# Fitting a minibinder to a RelE/ParE family toxin

How can a small helical protein cover exposed aromatic and methionine side chains while also suiting the acidic and basic groups around them? That is the problem posed by this site on a type II toxin-antitoxin system RelE/ParE family toxin from an unclassified Rhizobium. All structures and binding outcomes here are computed rather than measured.

Target sequence: MTRPLIVHPDAAEELNQLYDYIAEQAGPARAWMYVSAIRSFLNDLCTYPERGSLRGGVVQGLRIIGFRRRLSIAFVARENYVLVLGFFYAGRNIDPTLLTERVRSTTSR

Starting binder, 93 residues: SEEARKLAKEIEKLFEETENSKDREEIKNLLEEIKKKFEELAEVLDEEAKKKSGSEAKELRRQAKQIREIVRELQQLLEDKNSGGDGSKKKLQ

Predicted starting complex, target first:
Amino acid sequence: MTRPLIVHPDAAEELNQLYDYIAEQAGPARAWMYVSAIRSFLNDLCTYPERGSLRGGVVQGLRIIGFRRRLSIAFVARENYVLVLGFFYAGRNIDPTLLTERVRSTTSR
Amino acid sequence: SEEARKLAKEIEKLFEETENSKDREEIKNLLEEIKKKFEELAEVLDEEAKKKSGSEAKELRRQAKQIREIVRELQQLLEDKNSGGDGSKKKLQ
């Protein structure tokens, strides 16, 4: 069973910024491989969305899952879709207010 | 898309094959195939972008641009490889 994957536009921009960072540090091929692996991981997530740690609080159903030790991915799984809310790389703090705003803006649109 | 995902997996597999090879001619052939697959992927993304609008189209075109940057680097490395060894492989990895 596979729910469609939706990536919030600001999360998509965070992924592009991560691409640019890795491309500057290690070249565009390595950046592409890393981001391609993230995209593949997200597709697997749509098949088994109950992975990751549920976070109680402001965002109902918020889950955080790690990718290769340096990246945290914030998402929610709803009946009809999986929504990626943010990418937090290299110890960047996970911001609940930002995630709340992204959930609301996606459902408004 | 499914076609884009299939191409991406093929490219990843080809990169793994280059990492496992020590044969300069095999590495050159693998890099040429990787370049060809990247060119195909960029075209697939451009065609998908034509069917979209707004931020979706912009994102697909950005991905295609990133891929074409890689294609240019591969082309230059393959042209330089007439005299080189493993340097092209390491630069890409």
């Amino acid at each position: 069973m596979t729910r469609p994957l939706i990536v919030h536009p600001d999360a998509a921009e965070e992924l592009n910024q991560l691409y640019d960072y890795i491309a500057e540090q290690a070249g565009p091929a390595r950046a592409w491989m890393y981001v391609s692996a993230i995209r593949s991981f997200l597709n697997d997530l749509c098949t088994y969305p109950e992975r990751g740690s549920l976070r109680g609080g402001v965002v109902q159903g918020l889950r955080i899952i790690g990718f290769r030790r340096r990246l945290s991915i914030a998402f929610v799984a709803r009946e009809n879709y999986v929504l990626v809310l943010g990418f937090f790389y290299a110890g960047r703090n996970i911001d609940p207010t930002l995630l709340t705003e992204r959930v609301r803006s996606t459902t408004s649109r | 898309s499914e076609e884009a995902r299939k191409l991406a997996k093929e490219i990843e597999k080809l990169f793994e094959e280059t990492e496992n090879s020590k044969d300069r001619e095999e590495i050159k052939n693998l890099l040429e195939e990787i370049k060809k697959k990247f060119e195909e992927l960029a075209e697939v993304l451009d065609e998908e972008a034509k069917k979209k609008s707004g931020s979706e189209a912009k994102e697909l075109r950005r991905q295609a641009k990133q891929i074409r940057e890689i294609v240019r680097e591969l082309q230059q490395l393959l042209e330089d490889k007439n005299s080189g060894g493993d340097g092209s492989k390491k630069k890409l990895q």

At the start, binder residues A8, I11, F38, L41 and I70 gather around target W32, while binder E59 and R62 meet target E13, N16 and R39. Each step modifies the working design, the best so far, and is compared with it.

## Step 1: I11R and I70V

Q: If we make I11R and I70V, do we lose predicted affinity?

A: Yes, predicted affinity falls sharply. Both binder isoleucines rest against target W32, with I70 also reaching target P28 and A29; the variant has no reliable placement. A charge forced into this nonpolar cluster is a plausible cause, but the substitutions are not separated. Neither is kept.

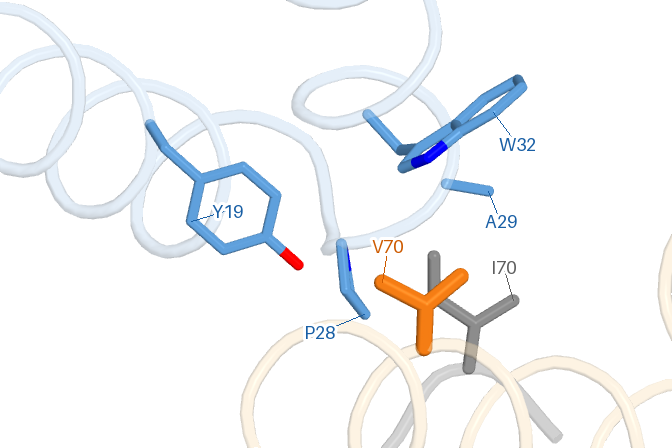
I70V, overlaid on the earlier pose near target Y19, P28, A29 and W32, with the old side chain gray, the new orange and target residues blue. Dashes in these pictures mark polar contacts in a single prediction; the description keeps to bonds found in a majority of the models.

## Step 2: E12L

Q: What happens to binding when the binder carries E12L?

A: Binding is predicted to deteriorate severely. Binder E12, on helix 1, lies against target M33 and hydrogen-bonds to target S36. Leucine is branched and has no polar tip, which may suit this spot poorly, though the resulting complex is too uncertain to inspect. E12 stays.

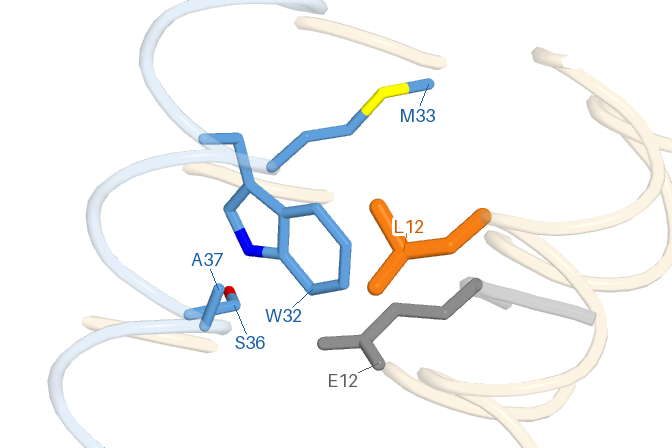
E12L beside target W32, M33, S36 and A37.

## Step 3: E73A and Q93N

Q: If you tried E73A and Q93N, what outcome would you anticipate?

A: A predicted decline, so both are dropped. Binder E73 leans on target P28, and the binder's terminal Q93 makes a backbone hydrogen bond with target R30. Shorter side chains may lose reach, but no dependable arrangement emerges, and neither substitution can be singled out.

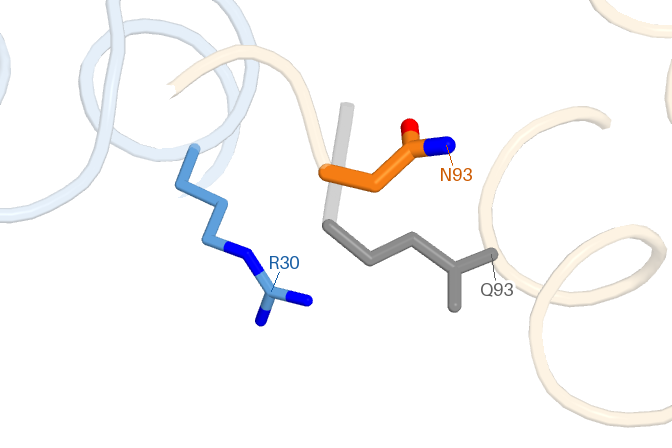
Q93N beside target R30.

## Step 4: A8T

Q: How would you rate A8T for binding?

A: Harmful, by prediction. Binder A8 sets its methyl group against target W32. Branched threonine may fit awkwardly in the cluster as it stands, although its own contacts cannot be established. The working design is unchanged.

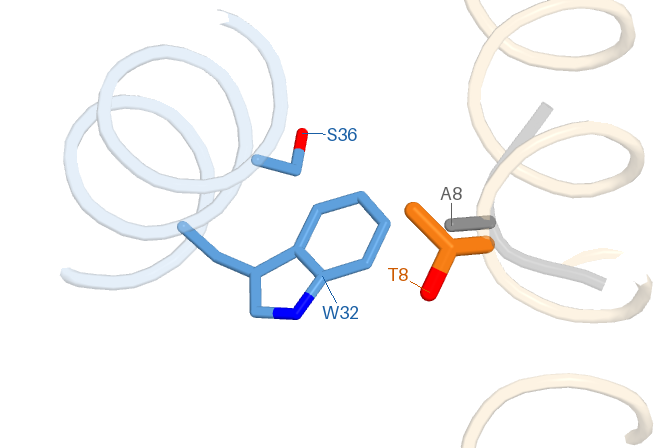
A8T beside target W32 and S36.

## Step 5: S55H

Q: If we make S55H, do we lose predicted affinity?

A: No, we are predicted to gain it. Binder S55, on helix 3, has no lasting contact with the target, whereas histidine reaches target P9. A ring against proline offers a broad packing surface, which probably outweighs the accompanying loss of binder E59's salt bridge to target R39. S55H joins the working design.

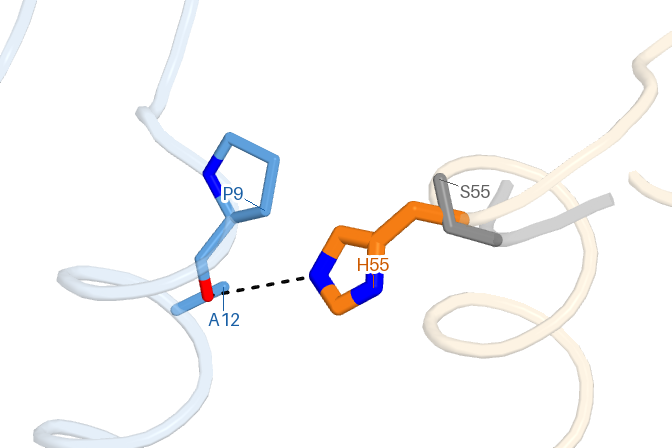
S55H beside target P9 and A12.

## Step 6: E12L

Q: What happens to binding when this new working design carries E12L?

A: Predicted binding again deteriorates badly. Binder E12 now touches target W32 as well as M33 and S36, while the leucine variant finds no settled position. The added histidine apparently cannot compensate, and E12 stays.

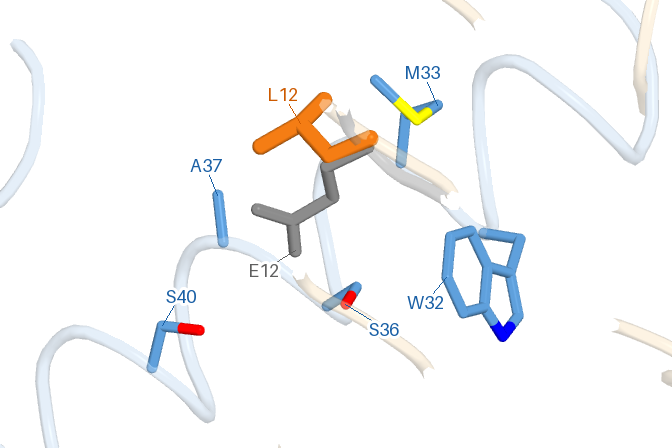
E12L, overlaid on the earlier pose, near target W32, M33 and S36.

## Step 7: A8S and E59D

Q: If you tried A8S and E59D, what would you anticipate?

A: A predicted improvement, and both are carried forward. Binder S8 touches target W32 as alanine does. Binder E59 sits near the like charge of target E13; the shorter aspartate avoids that approach and retains the hydrogen bond to target N16. Reduced repulsion is a reasonable inference, but serine may also contribute.

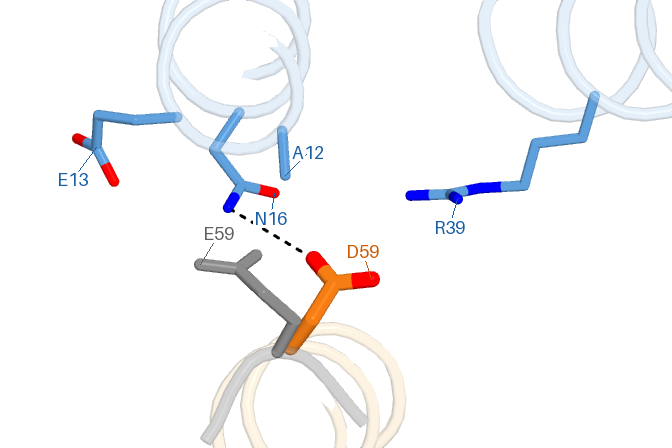
E59D beside target A12, E13, N16 and R39.

## Step 8: F38L and I70V

Q: How would you rate F38L with I70V?

A: Beneficial, by prediction, and both enter the working design. The smaller side chains preserve the old contacts: binder L38, on helix 2, with target W32, and binder V70 with target P28, A29 and W32. Binder F15 and I67 now also reach that tryptophan as L41 leaves it, and binder Q66 gains a backbone hydrogen bond with target Y19.

Trimming the cluster may let the helices settle around the ring, though neither substitution earns sole credit. Valine's acceptability here points to I11R as the likelier problem in step 1.

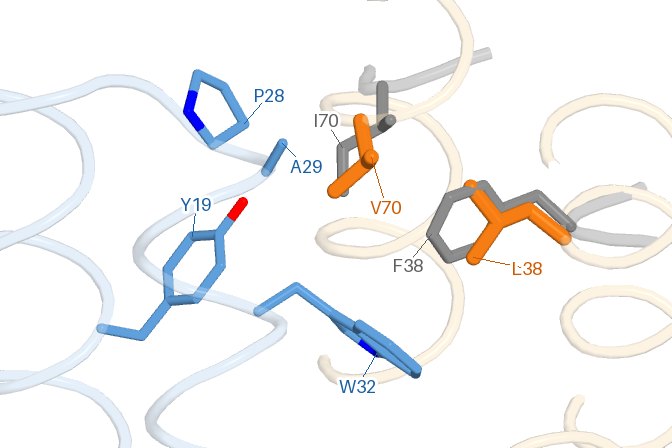
I70V and F38L beside target Y19, P28, A29 and W32.

## Step 9: E73Q

Q: If we make E73Q, do we lose predicted affinity?

A: No, computed affinity is kept. Binder Q73 gives up glutamate's contact with target P28 but preserves its hydrogen bond to the backbone of target A29. An amide can also accept hydrogen bonds, so the charge seems dispensable. Without a gain, E73 stays.

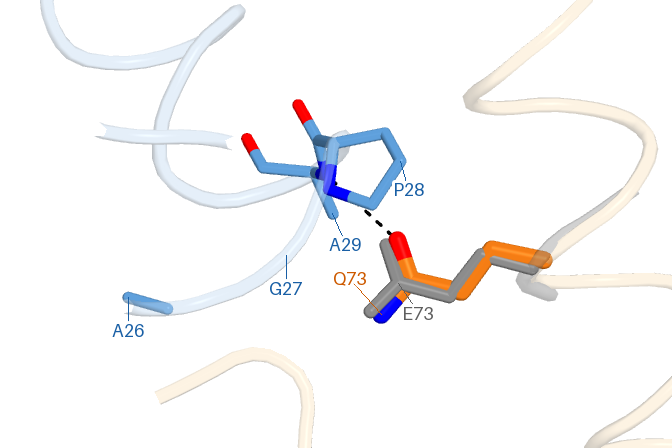
E73Q beside target A26, G27, P28 and A29.

## Step 10: E12Y

Q: What happens to binding when the binder carries E12Y?

A: It is expected to deteriorate greatly, so tyrosine is rejected. Binder E12 fits against target W32, M33 and S36, but the variant cannot be placed with any certainty. Despite its hydroxyl, tyrosine may be too bulky and rigid here.

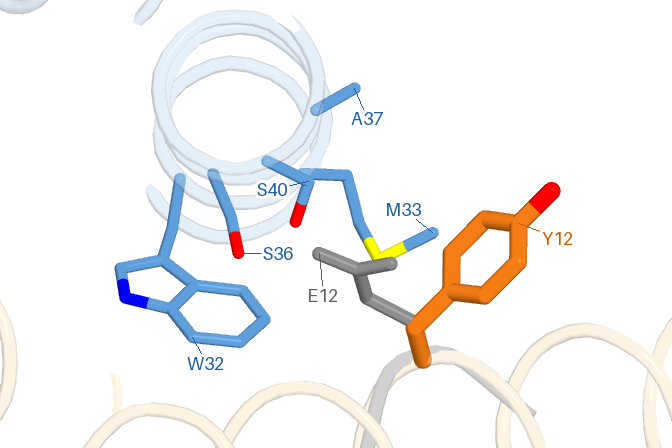
E12Y, overlaid on the earlier pose, near target W32, M33 and S36.

## Step 11: K91R

Q: If you tried K91R, what would you anticipate?

A: Essentially no predicted change. Binder K91, on helix 4, has no regular partner on the target, and arginine only grazes target A26. Binder E12 adds packing against target S36 without evident benefit. K91 stays.

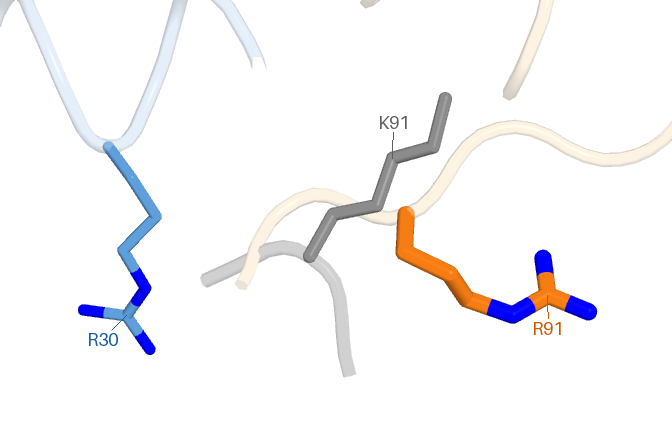
K91R beside target R30.

## Step 12: E12L and E73Q

Q: How would you rate E12L with E73Q?

A: Very harmful, by prediction, and neither is kept. Binder E12's hydrogen bond to target S36 and binder E73's to target A29 give way to an ill-defined complex. Since E73Q alone is neutral, leucine is the probable cause.

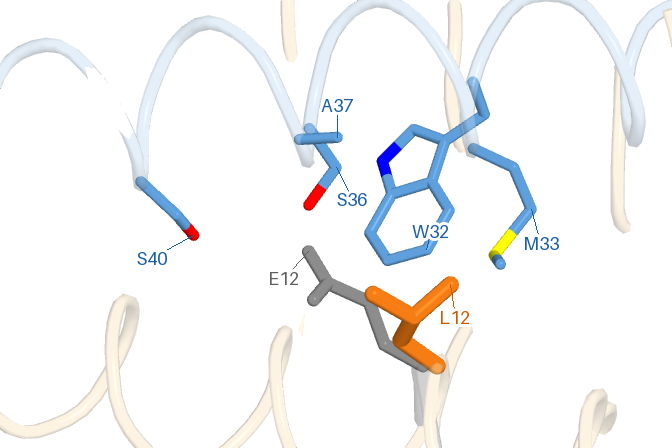
E12L, overlaid on the earlier pose, near target W32, M33 and S36.

## Step 13: S8T

Q: If we make S8T, do we lose predicted affinity?

A: No, modelled affinity holds, and S8 stays. Both binder side chains lie against target W32. Threonine is unfavorable in step 4 yet tolerated here, perhaps because the surrounding cluster has since been repacked.

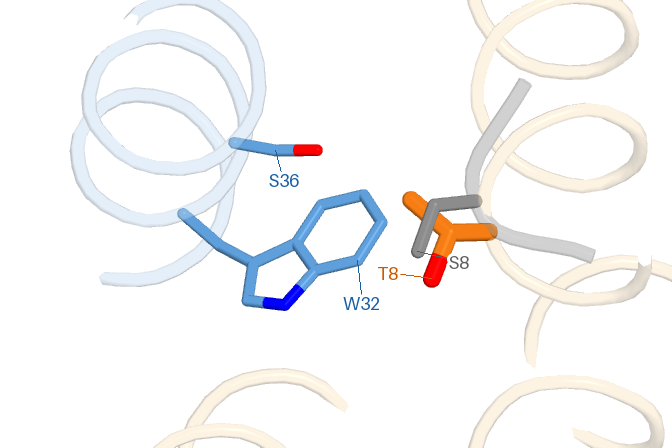
S8T beside target W32 and S36.

## Step 14: S8T and D59N

Q: What happens to binding with S8T and D59N together?

A: Predicted binding stays level. Binder T8 maintains contact with target W32. Binder D59 by now only brushes target A12, N16 and R39; asparagine hydrogen-bonds to N16, but the pair brings no net gain and is set aside.

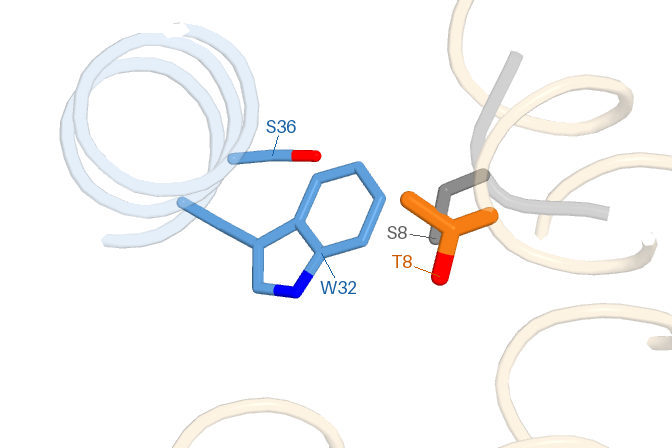
S8T beside target W32 and S36.

## Step 15: K91M

Q: If you tried K91M, what would you anticipate?

A: Essentially unchanged predicted binding. Unlike lysine, binder M91 forms a backbone hydrogen bond with target R30. At the interface's edge, such a bond may merely replace one to water. K91 stays.

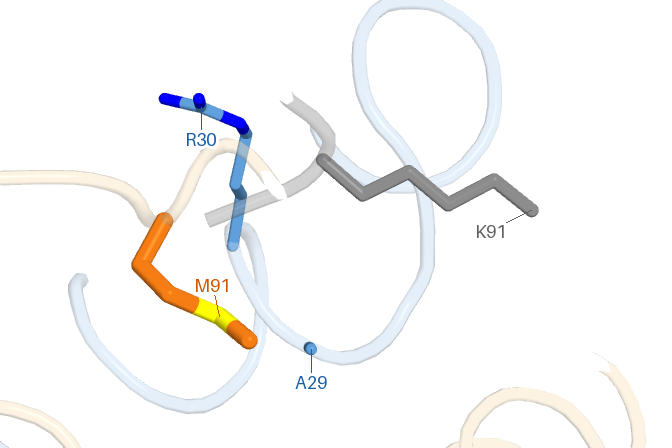
K91M near target A29 and R30, with the old binder overlaid on the new pose.

## Step 16: N20Y and K91R

Q: How would you rate N20Y with K91R?

A: Neutral, by prediction. Neither binder position consistently engages the target before or after. Binder E12 again gains packing on target S36, to no apparent effect. Neither substitution is adopted.

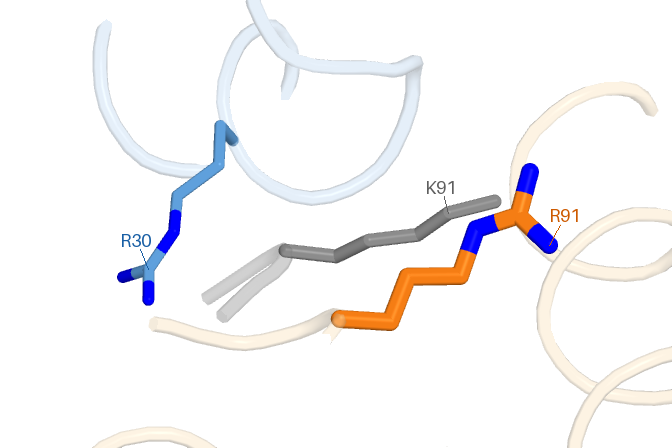
K91R beside target R30.

## Step 17: E12T and L92F

Q: If we make E12T and L92F, do we lose predicted affinity?

A: No, computed affinity is maintained, and the working design stands. Binder T12 retains target M33 but loses the W32 contact and the S36 hydrogen bond. Binder position 92 makes no sustained contact either way. Unless phenylalanine compensates indirectly, that hydrogen bond is not essential, and leucine and tyrosine more likely suffer from their shape or hydrophobic bulk.

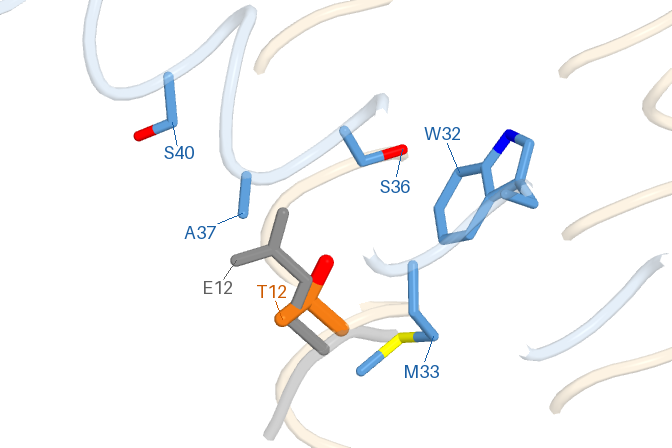
E12T beside target W32, M33, S36, A37 and S40.

## Step 18: R62K

Q: What happens to binding when the binder carries R62K?

A: It is expected to stay level. Binder R62 forms salt bridges with target E13 and D20 and rests on target N16; lysine keeps only the N16 contact. The contacts do not explain why the loss costs so little. R62 stays.

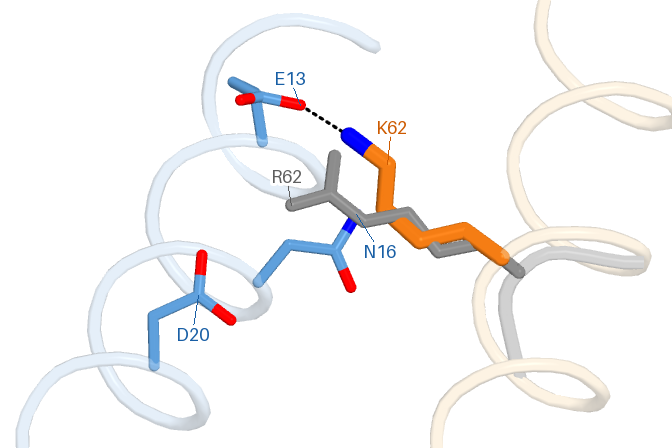
R62K beside target E13, N16 and D20.

## Step 19: K13E and D59N

Q: If you tried K13E and D59N, what would you anticipate?

A: Essentially no predicted change. The charge reversal at binder position 13 involves no stable target contact. Binder N59 again replaces aspartate's glancing contacts with a hydrogen bond to target N16, suggesting that a negative charge is unnecessary there. Neither is kept.

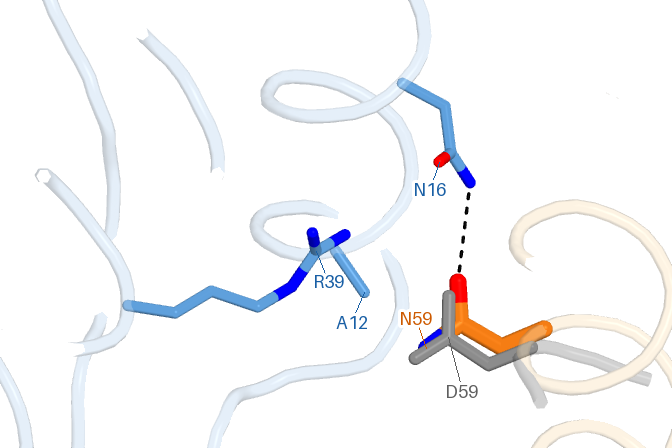
D59N beside target A12, N16 and R39.

## The design with A8S, F38L, S55H, E59D and I70V

The best design overall comes from step 8, and is predicted to bind far better than the start.

Final sequence: SEEARKLSKEIEKLFEETENSKDREEIKNLLEEIKKKLEELAEVLDEEAKKKSGHEAKDLRRQAKQIREVVRELQQLLEDKNSGGDGSKKKLQ

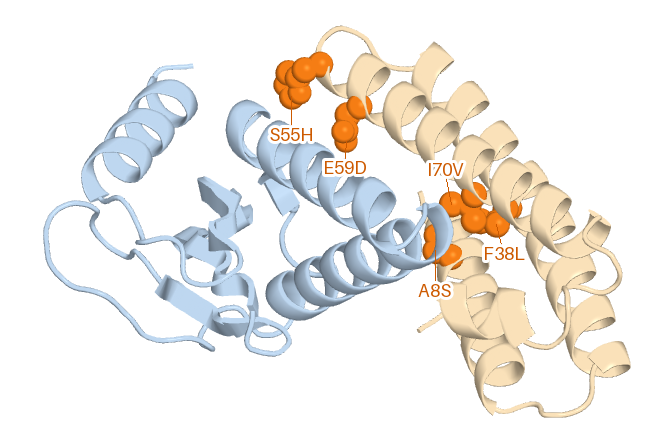
The whole final complex, with the target pale blue, the binder pale orange and side chains that differ from the start as orange spheres.

## What this target wants

The predictions favor a largely nonpolar cradle for target W32, built from binder I11, F15, L38, I67 and V70, with a small residue at position 8. Leucine and valine together are preferred to the larger starting pair at 38 and 70. Binder position 12 suits glutamate, and apparently threonine, against target M33.

Along binder helix 3, they favor histidine at 55 against target P9, a short polar residue at 59, and a hydrogen-bond acceptor at 73 for the backbone of target A29. Either arginine or lysine serves at 62. Binder Q66 and E69 hydrogen-bond with target Y19, and binder E19 pairs with target R30, though these positions are untested.

The predictions argue against leucine or tyrosine at binder position 12 and, less directly, against arginine at 11 or an acid crowding target E13. The substitutions tried at binder positions 13, 20, 91 and 92 offer no predicted gain.